Researcher: The target is FliS, a flagellar secretion chaperone from Betaproteobacteria. The site is a stretch of its helical surface, and the binder is a nanobody.

Target sequence: MYGQNAANAYRKVGLETGVIAASPHQLIMMLFDGAKAALTKARVHFEDGRIADRGLALSKAIGIIGGLRDGLDMDAGGELSRNLRDLYDYMGQRLLEANLENDVVKVQEVDTLLDTIASAWRAITPAAGTGAPAAQAGTGVRYE

Starting nanobody: EVQLVESGGGLVQAGGSLRLSCVASGIISNPRIMAWYRQPPGNERDWVATILRDIIIYADSVKGRFTVSRDNAKNTLYLQMNSLEPEDTATYYCWDNKDRIWGQGTLVTVSS

Predicted starting complex, target first:
Amino acid sequence: MYGQNAANAYRKVGLETGVIAASPHQLIMMLFDGAKAALTKARVHFEDGRIADRGLALSKAIGIIGGLRDGLDMDAGGELSRNLRDLYDYMGQRLLEANLENDVVKVQEVDTLLDTIASAWRAITPAAGTGAPAAQAGTGVRYE
Amino acid sequence: EVQLVESGGGLVQAGGSLRLSCVASGIISNPRIMAWYRQPPGNERDWVATILRDIIIYADSVKGRFTVSRDNAKNTLYLQMNSLEPEDTATYYCWDNKDRIWGQGTLVTVSS
Repeated sequence: MYGQNAANAYRKVGLETGVIAASPHQLIMMLFDGAKAALTKARVHFEDGRIADRGLALSKAIGIIGGLRDGLDMDAGGELSRNLRDLYDYMGQRLLEANLENDVVKVQEVDTLLDTIASAWRAITPAAGTGAPAAQAGTGVRYE
Repeated sequence: EVQLVESGGGLVQAGGSLRLSCVASGIISNPRIMAWYRQPPGNERDWVATILRDIIIYADSVKGRFTVSRDNAKNTLYLQMNSLEPEDTATYYCWDNKDRIWGQGTLVTVSS
């Protein structure tokens, strides 16, 4: 039931997407991919000591995770949406702490948490291809 | 204030199993995110698993071999470690996010 619960967690994003871009599922996947890419950049900048670039990458990741959080449908998703909200809040806080404390291990933790959530989301649509242009999530990131 | 005490570490041969406990004392409010970390000798701390209610997410290096469980009546978080490898040698810590506290750690040594 993980896949079905995950689909419900972002159900309202799917209902509001237009015709312009990726499907609702694809839009959520793009956010996961974007956050993941930002975390990868941040880890590189922990290693090379580029603190300003590290901060930019972490800020981008935090913003995308906030968008994933805000897009949650707390009514349709039930306990899973509450769990995801709490995890996303935790992840954002860990990334802030990672930057302040110069602690890349917190970034590695968040990266794996994000991968786990993304993999569960990806698994609920095993069939290839939408074929048609997917609707864009216009206001697809809910503030909730 | 919450205090965390880990136990169950020891010496075990590769392929063996150990069960670690993290007993929380004091007043515990739910829900709360906890984590297991480990620090190999001479190395930086490494992440093992993060736990929120019935959601448990493992680091790739331990997935399939380690299992987290909880006994709410005893305020105890468990880490069951199976198929142990020498690379699992470390001091294992539990972490409580709400109070931002670590336990004292319990040493696990895996010999080849």

How do the two meet?

Modeller: Everything I describe, from the structures to the effects on binding, comes from computation and not from measurement. Numbering runs sequentially along each chain, with no antibody scheme.

The binder's I33 in CDR1, T50 in CDR2 and N97 in CDR3 gather around target Y90. Also in CDR2, L52, I55 and I57 cover a strip formed by target N83, L87, L113 and T116, while R53 forms salt bridges with target E79 and D86. In the framework, Y37 hydrogen-bonds to target R94 and E109, and W47 lies against target E109, T112 and L113.

Researcher: What does I57V do, in CDR2?

Modeller: It is predicted to be helpful, and this variant becomes the incumbent, the design to beat. Valine keeps isoleucine's contacts with target L113 and T116 and adds T112, although binder W47 loses touch with L113. Being one carbon shorter, it may settle more easily against the helix.

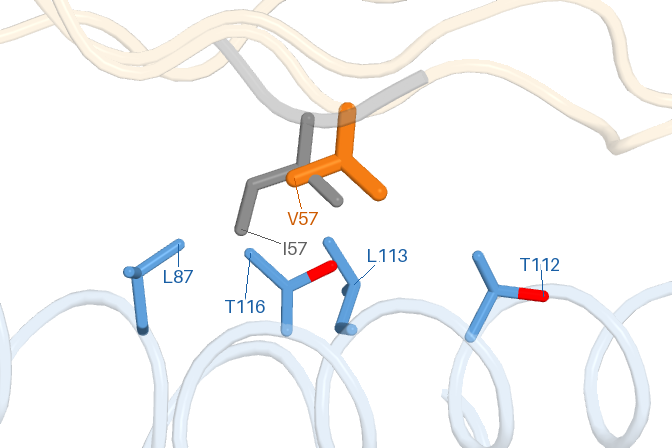
I57V beside target T112, L113 and T116, with the old side chain gray, the new one orange and the target's residues blue. In every panel, a dashed line is a polar contact in that particular model; the text counts only contacts that most of the models share.

Researcher: And N97R, in CDR3?

Modeller: Predicted affinity is much lower. Asparagine rests against target Y90, but with arginine no reliable binding arrangement emerges, so there are no new contacts to inspect. A long, charged side chain may be hard to accommodate there.

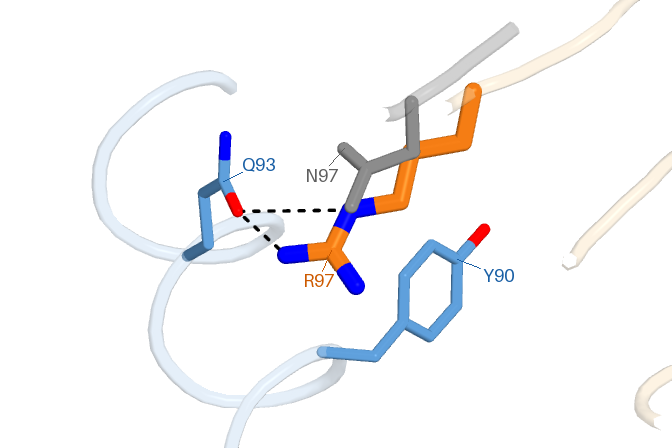
N97R with target Y90 and Q93.

Researcher: How about Y58L/R100N, in CDR2 and CDR3?

Modeller: Predicted affinity is higher, and the incumbent now carries both mutations. Binder Y58 only grazes target T112, and leucine brushes T112 and E144. Binder R100 gives up a salt bridge with target E97, and asparagine finds no lasting partner. The nanobody shifts, however, bringing its W95 against target Y90 and R94. That new packing could explain the gain, but neither mutation can be credited alone.

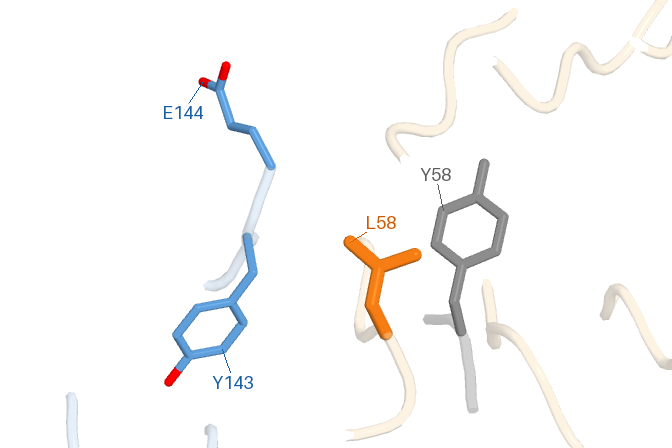
Y58L with target Y143 and E144.

Researcher: What happens with R53K/I55A, both in CDR2?

Modeller: The pair is predicted to be very harmful. In the incumbent, R53 forms a salt bridge with target E79 and a hydrogen bond with N83, while I55 lies against N83 and L87. The variant cannot be placed on the target with confidence. Lysine keeps the charge but offers fewer hydrogen bonds, and alanine removes hydrophobic surface, so either could be responsible.

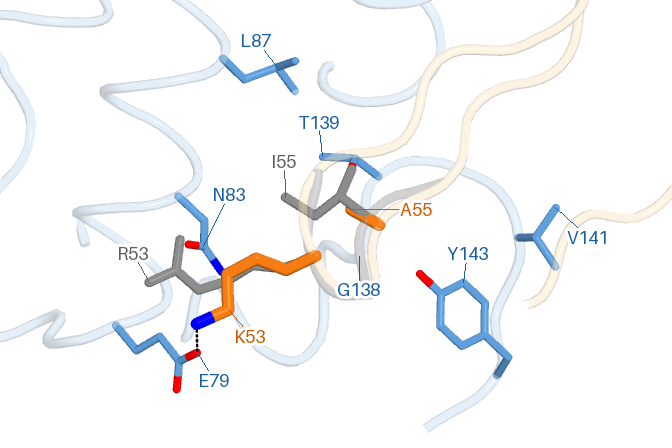
R53K/I55A with target residues including E79, N83 and L87.

Researcher: What about L52S, in the same loop?

Modeller: Predicted affinity is much higher, so S52 joins the incumbent. Leucine presses against target N83, D86 and L87, whereas serine only skims N83 and L87. Meanwhile, binder I33 gains contact with L87. My inference is that leucine crowds this spot, and that a small side chain lets its neighbours fit better.

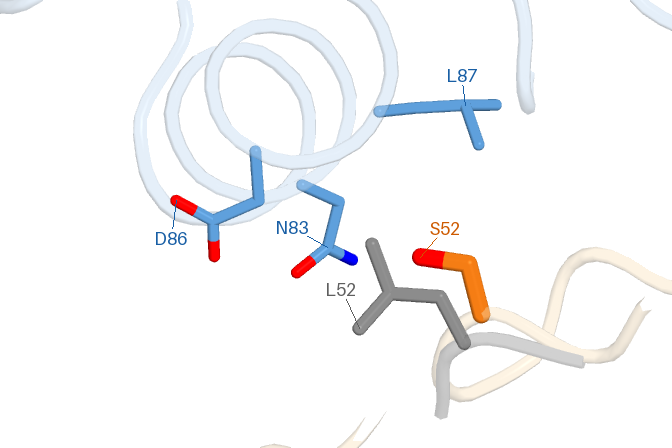
L52S with target N83, D86 and L87.

Researcher: And I55T/V57I?

Modeller: Together they are predicted to be strongly harmful. Position 55 trades hydrophobic contact with target L87 for a hydrogen bond to N83, while I57 touches the same residues as valine. Elsewhere, binder S52 moves against L87, binder T50 loses target Y90, and binder R45 comes near target K106, a like charge. Poorer hydrophobic cover is a plausible cause, but the variant also undoes the helpful I57V, so the effects cannot be separated.

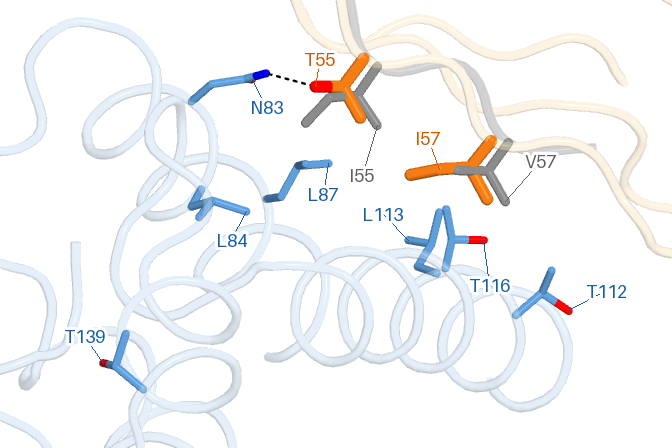
I55T/V57I with target N83, L87, T112, L113 and T116.

Researcher: How does R53L fare?

Modeller: Its predicted affinity is far lower. Arginine in the current incumbent lies along target N83 and forms a salt bridge with D86, and leucine keeps only the N83 contact. Binder Y37 also loses its hydrogen bond to target E109, and binder T50 loses Y90 and L113. This suggests that the charge pair helps seat the wider interface.

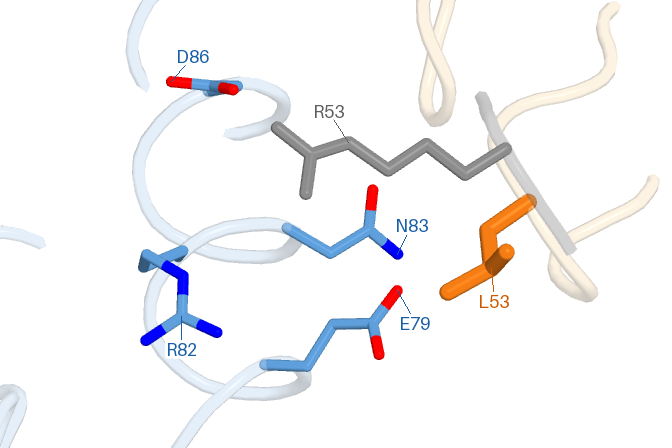
R53L with target E79, R82, N83 and D86.

Researcher: What comes of S52L/N97D?

Modeller: A large drop in predicted affinity. The incumbent's S52 sits lightly by target N83 and L87 and its N97 meets Y90, but the variant has no dependable docked structure. Restoring leucine reverses an earlier gain. Still, the earlier incumbent with L52 does dock and differs from this variant only at 97, which suggests that aspartate adds trouble of its own.

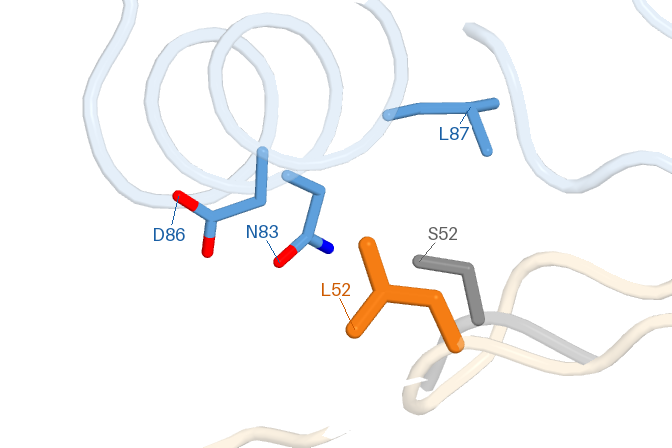
S52L with target N83, D86 and L87.

Researcher: What does I33T do, in CDR1?

Modeller: It is predicted to be very harmful. Isoleucine spans target L87 and Y90, while the smaller, polar threonine reaches only Y90. The nanobody shifts, its T50 loses target L113, and its D54 ends up near target E79, where the negative charges would repel. Position 33 appears to need enough hydrophobic reach to meet both L87 and Y90.

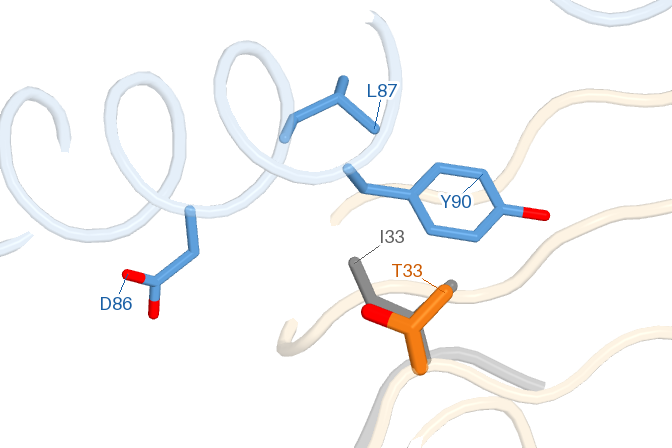
I33T with target D86, L87 and Y90.

Researcher: And V57T?

Modeller: That is predicted to be harmless, with essentially no change, so the incumbent keeps valine. Threonine has nearly the same shape, preserves the contacts with target T112, L113 and T116, and adds a hydrogen bond to T116. The bond may only repay the cost of taking a hydroxyl out of water. Size seems to matter more here than polarity.

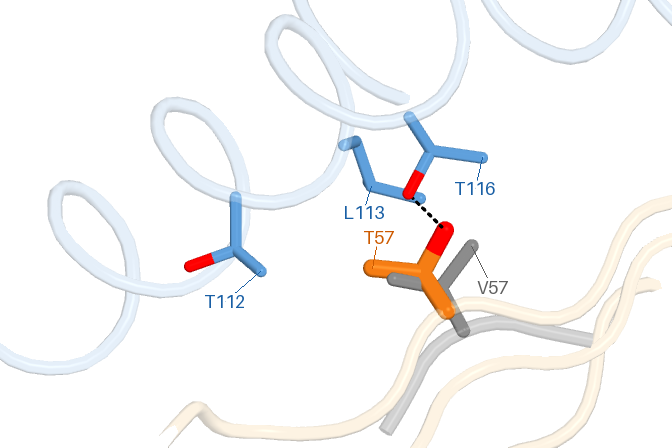
V57T with target T112, L113 and T116.

Researcher: What is the effect of S52N?

Modeller: Predicted affinity falls a long way. In place of serine's light touch on target N83 and L87, asparagine hydrogen-bonds to the backbone of N83, but binder R53 loses its salt bridge with target D86. Both leucine and asparagine do much worse than serine, so the likely requirement at 52 is smallness.

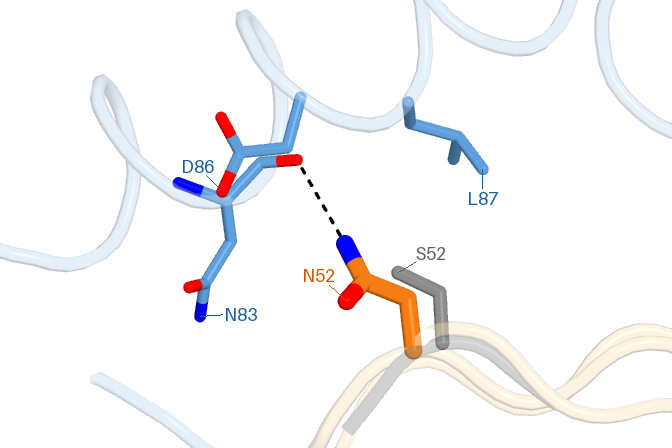
S52N with target N83, D86 and L87.

Researcher: How about N97K?

Modeller: Lysine there is predicted to be strongly harmful. It still meets target Y90, as asparagine does, and the only loss is between binder T50 and target L113. The contacts do not account for so large an effect. With arginine and aspartate also faring badly, the position may simply tolerate charge poorly.

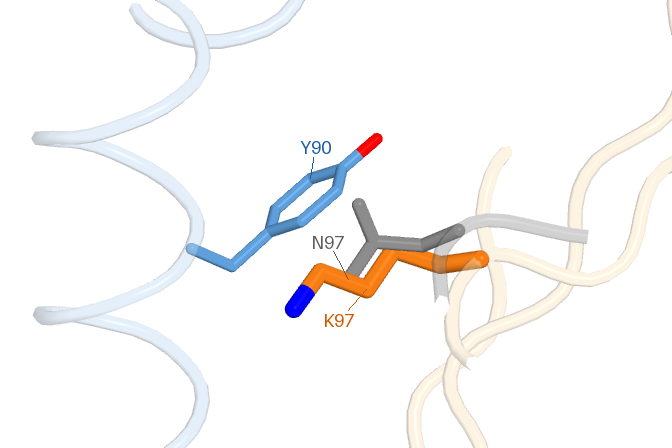
N97K with target Y90.

Researcher: And R53Y?

Modeller: Predicted affinity is lower, though the fall is smaller than with leucine. Tyrosine lies against target E79 and N83 and hydrogen-bonds to E79, but cannot form arginine's salt bridge with D86. The binder shifts, and its S52 gains contact with target L87, while its Y37 loses the bond to E109 and its T50 loses L113. A polar contact with this acidic patch seems to replace a positive charge only in part.

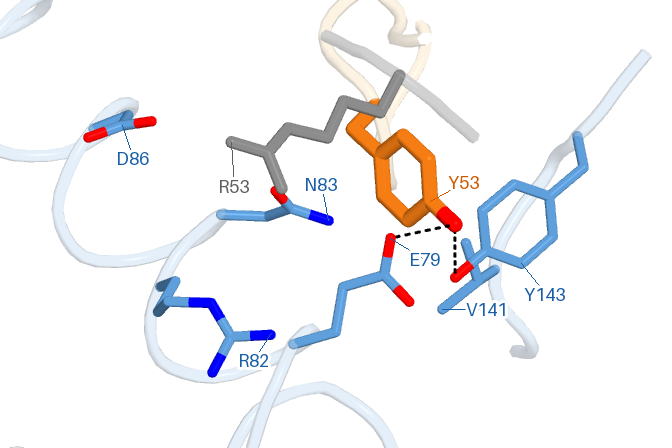
R53Y with target E79, R82, N83 and D86.

Researcher: What happens with I33T/S52N?

Modeller: The combination is predicted to be very harmful, as each mutation is alone. The incumbent's I33 covers target L87 and Y90, with S52 close to N83 and L87. Once both change, the modelled complex is too uncertain to read contacts from. Nothing suggests that enlarging one side chain compensates for shrinking the other.

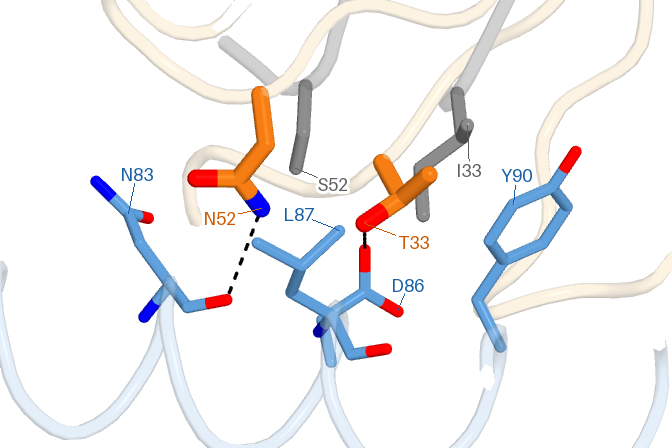
I33T/S52N with target N83, D86, L87 and Y90.

Researcher: What about T50I/L58Y, in CDR2?

Modeller: Predicted affinity is far lower. Binder T50 touches target Y90 and L113 and hydrogen-bonds to E109, whereas L58 only brushes T112. The variant yields no trustworthy binding geometry. Isoleucine lacks the hydroxyl that suits a glutamate partner, and tyrosine at 58 is compatible with docking in the starting design, so I suspect T50I, though no variant isolates it.

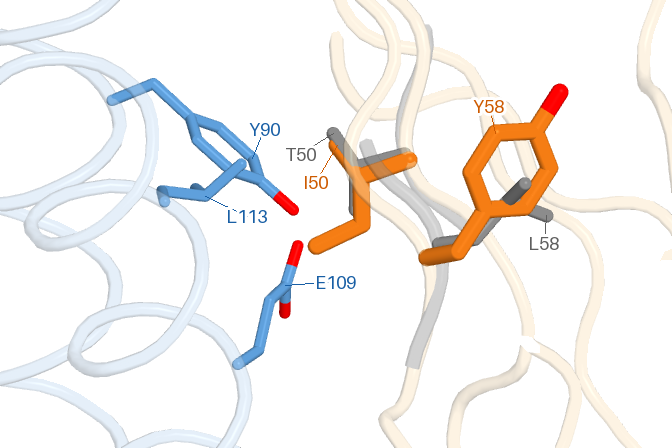
T50I/L58Y laid onto the earlier design's pose, with target Y90, E109 and L113.

Researcher: And I33P/V57I?

Modeller: This variant is predicted to be highly harmful. It alters both the residue covering target L87 and Y90 and the one against T112, L113 and T116, and no convincing placement results. Proline has less reach than isoleucine and constrains the backbone, which could disturb CDR1. Valine is also the better choice at 57 in the direct comparison, so both mutations may contribute.

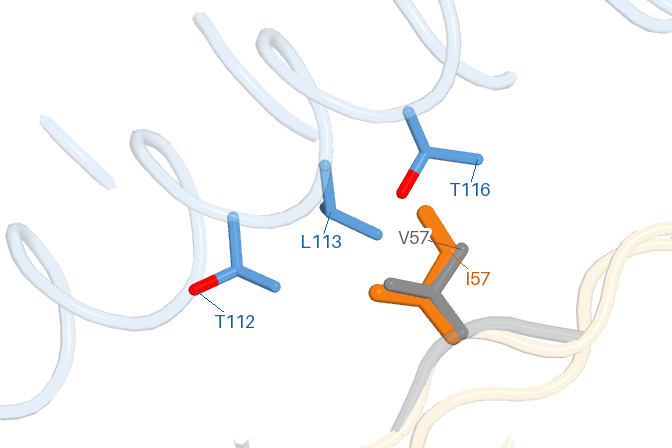
V57I, with the variant laid onto the earlier design's pose, beside target T112, L113 and T116.

Researcher: What does I55W do?

Modeller: It leaves predicted affinity much lower. Isoleucine contacts target L87, and tryptophan spreads over L84, L87, T116, I117 and A120. Yet binder R53 loses its salt bridge with target D86. The bulky ring may hold CDR2 in a less favorable position, so that broader hydrophobic contact does not make up for the lost charge pair.

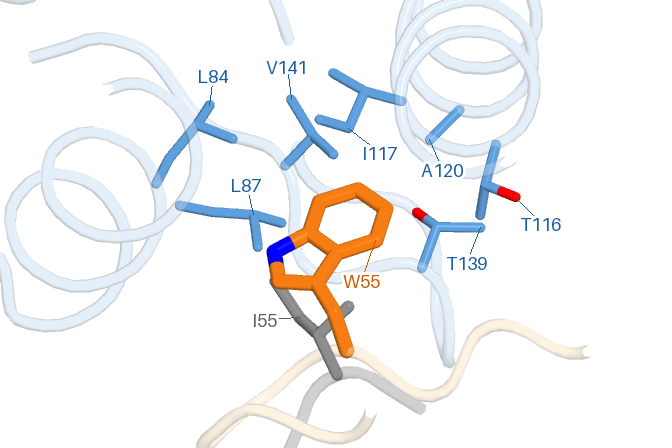
I55W with target L84, L87, T116, I117 and A120.

Researcher: Which design is best overall?

Modeller: The incumbent carrying L52S/I57V/Y58L/R100N. Its predicted affinity is much higher than that of the starting nanobody, and its interface is modelled with confidence.

Final nanobody: EVQLVESGGGLVQAGGSLRLSCVASGIISNPRIMAWYRQPPGNERDWVATISRDIIVLADSVKGRFTVSRDNAKNTLYLQMNSLEPEDTATYYCWDNKDNIWGQGTLVTVSS

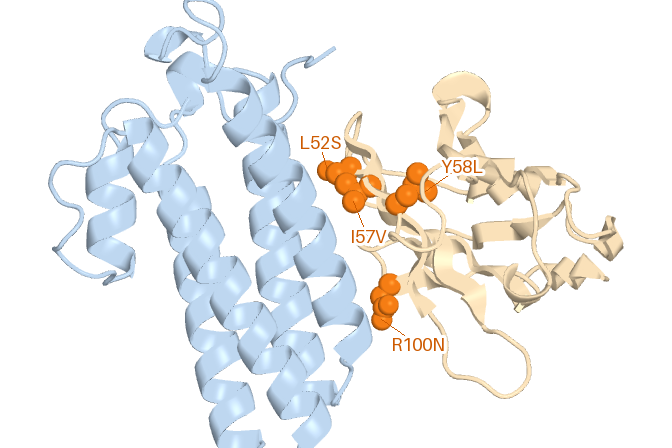
The whole final complex, with the target pale blue, the binder pale orange and the side chains that differ from the start as orange spheres.

Researcher: So what does this target want from a binder?

Modeller: The predictions favor close, uncrowded cover of target L87, Y90 and L113, flanked by polar anchors. Binder I33 spans L87 and Y90 and appears to need its hydrophobic reach. I55 adds medium-sized cover of L87, while W95 and a neutral N97 meet Y90. Position 57 suits a compact, branched valine or threonine against T112, L113 and T116, and position 52 does best with a small serine.

On one side, the predictions favor arginine at 53, paired with target D86. On the other, the modelled interface retains hydrogen bonds from binder Y37 to target R94 and E109 and from binder T50 to E109, with binder W47 alongside, although none of those three is varied alone.

They disfavor larger side chains at 52, tryptophan at 55, a smaller polar residue at 33, charge at 97 and loss of the positive charge at 53. An extra hydrogen bond or a broader contact is not predicted to pay when it comes at the expense of the salt bridge with D86.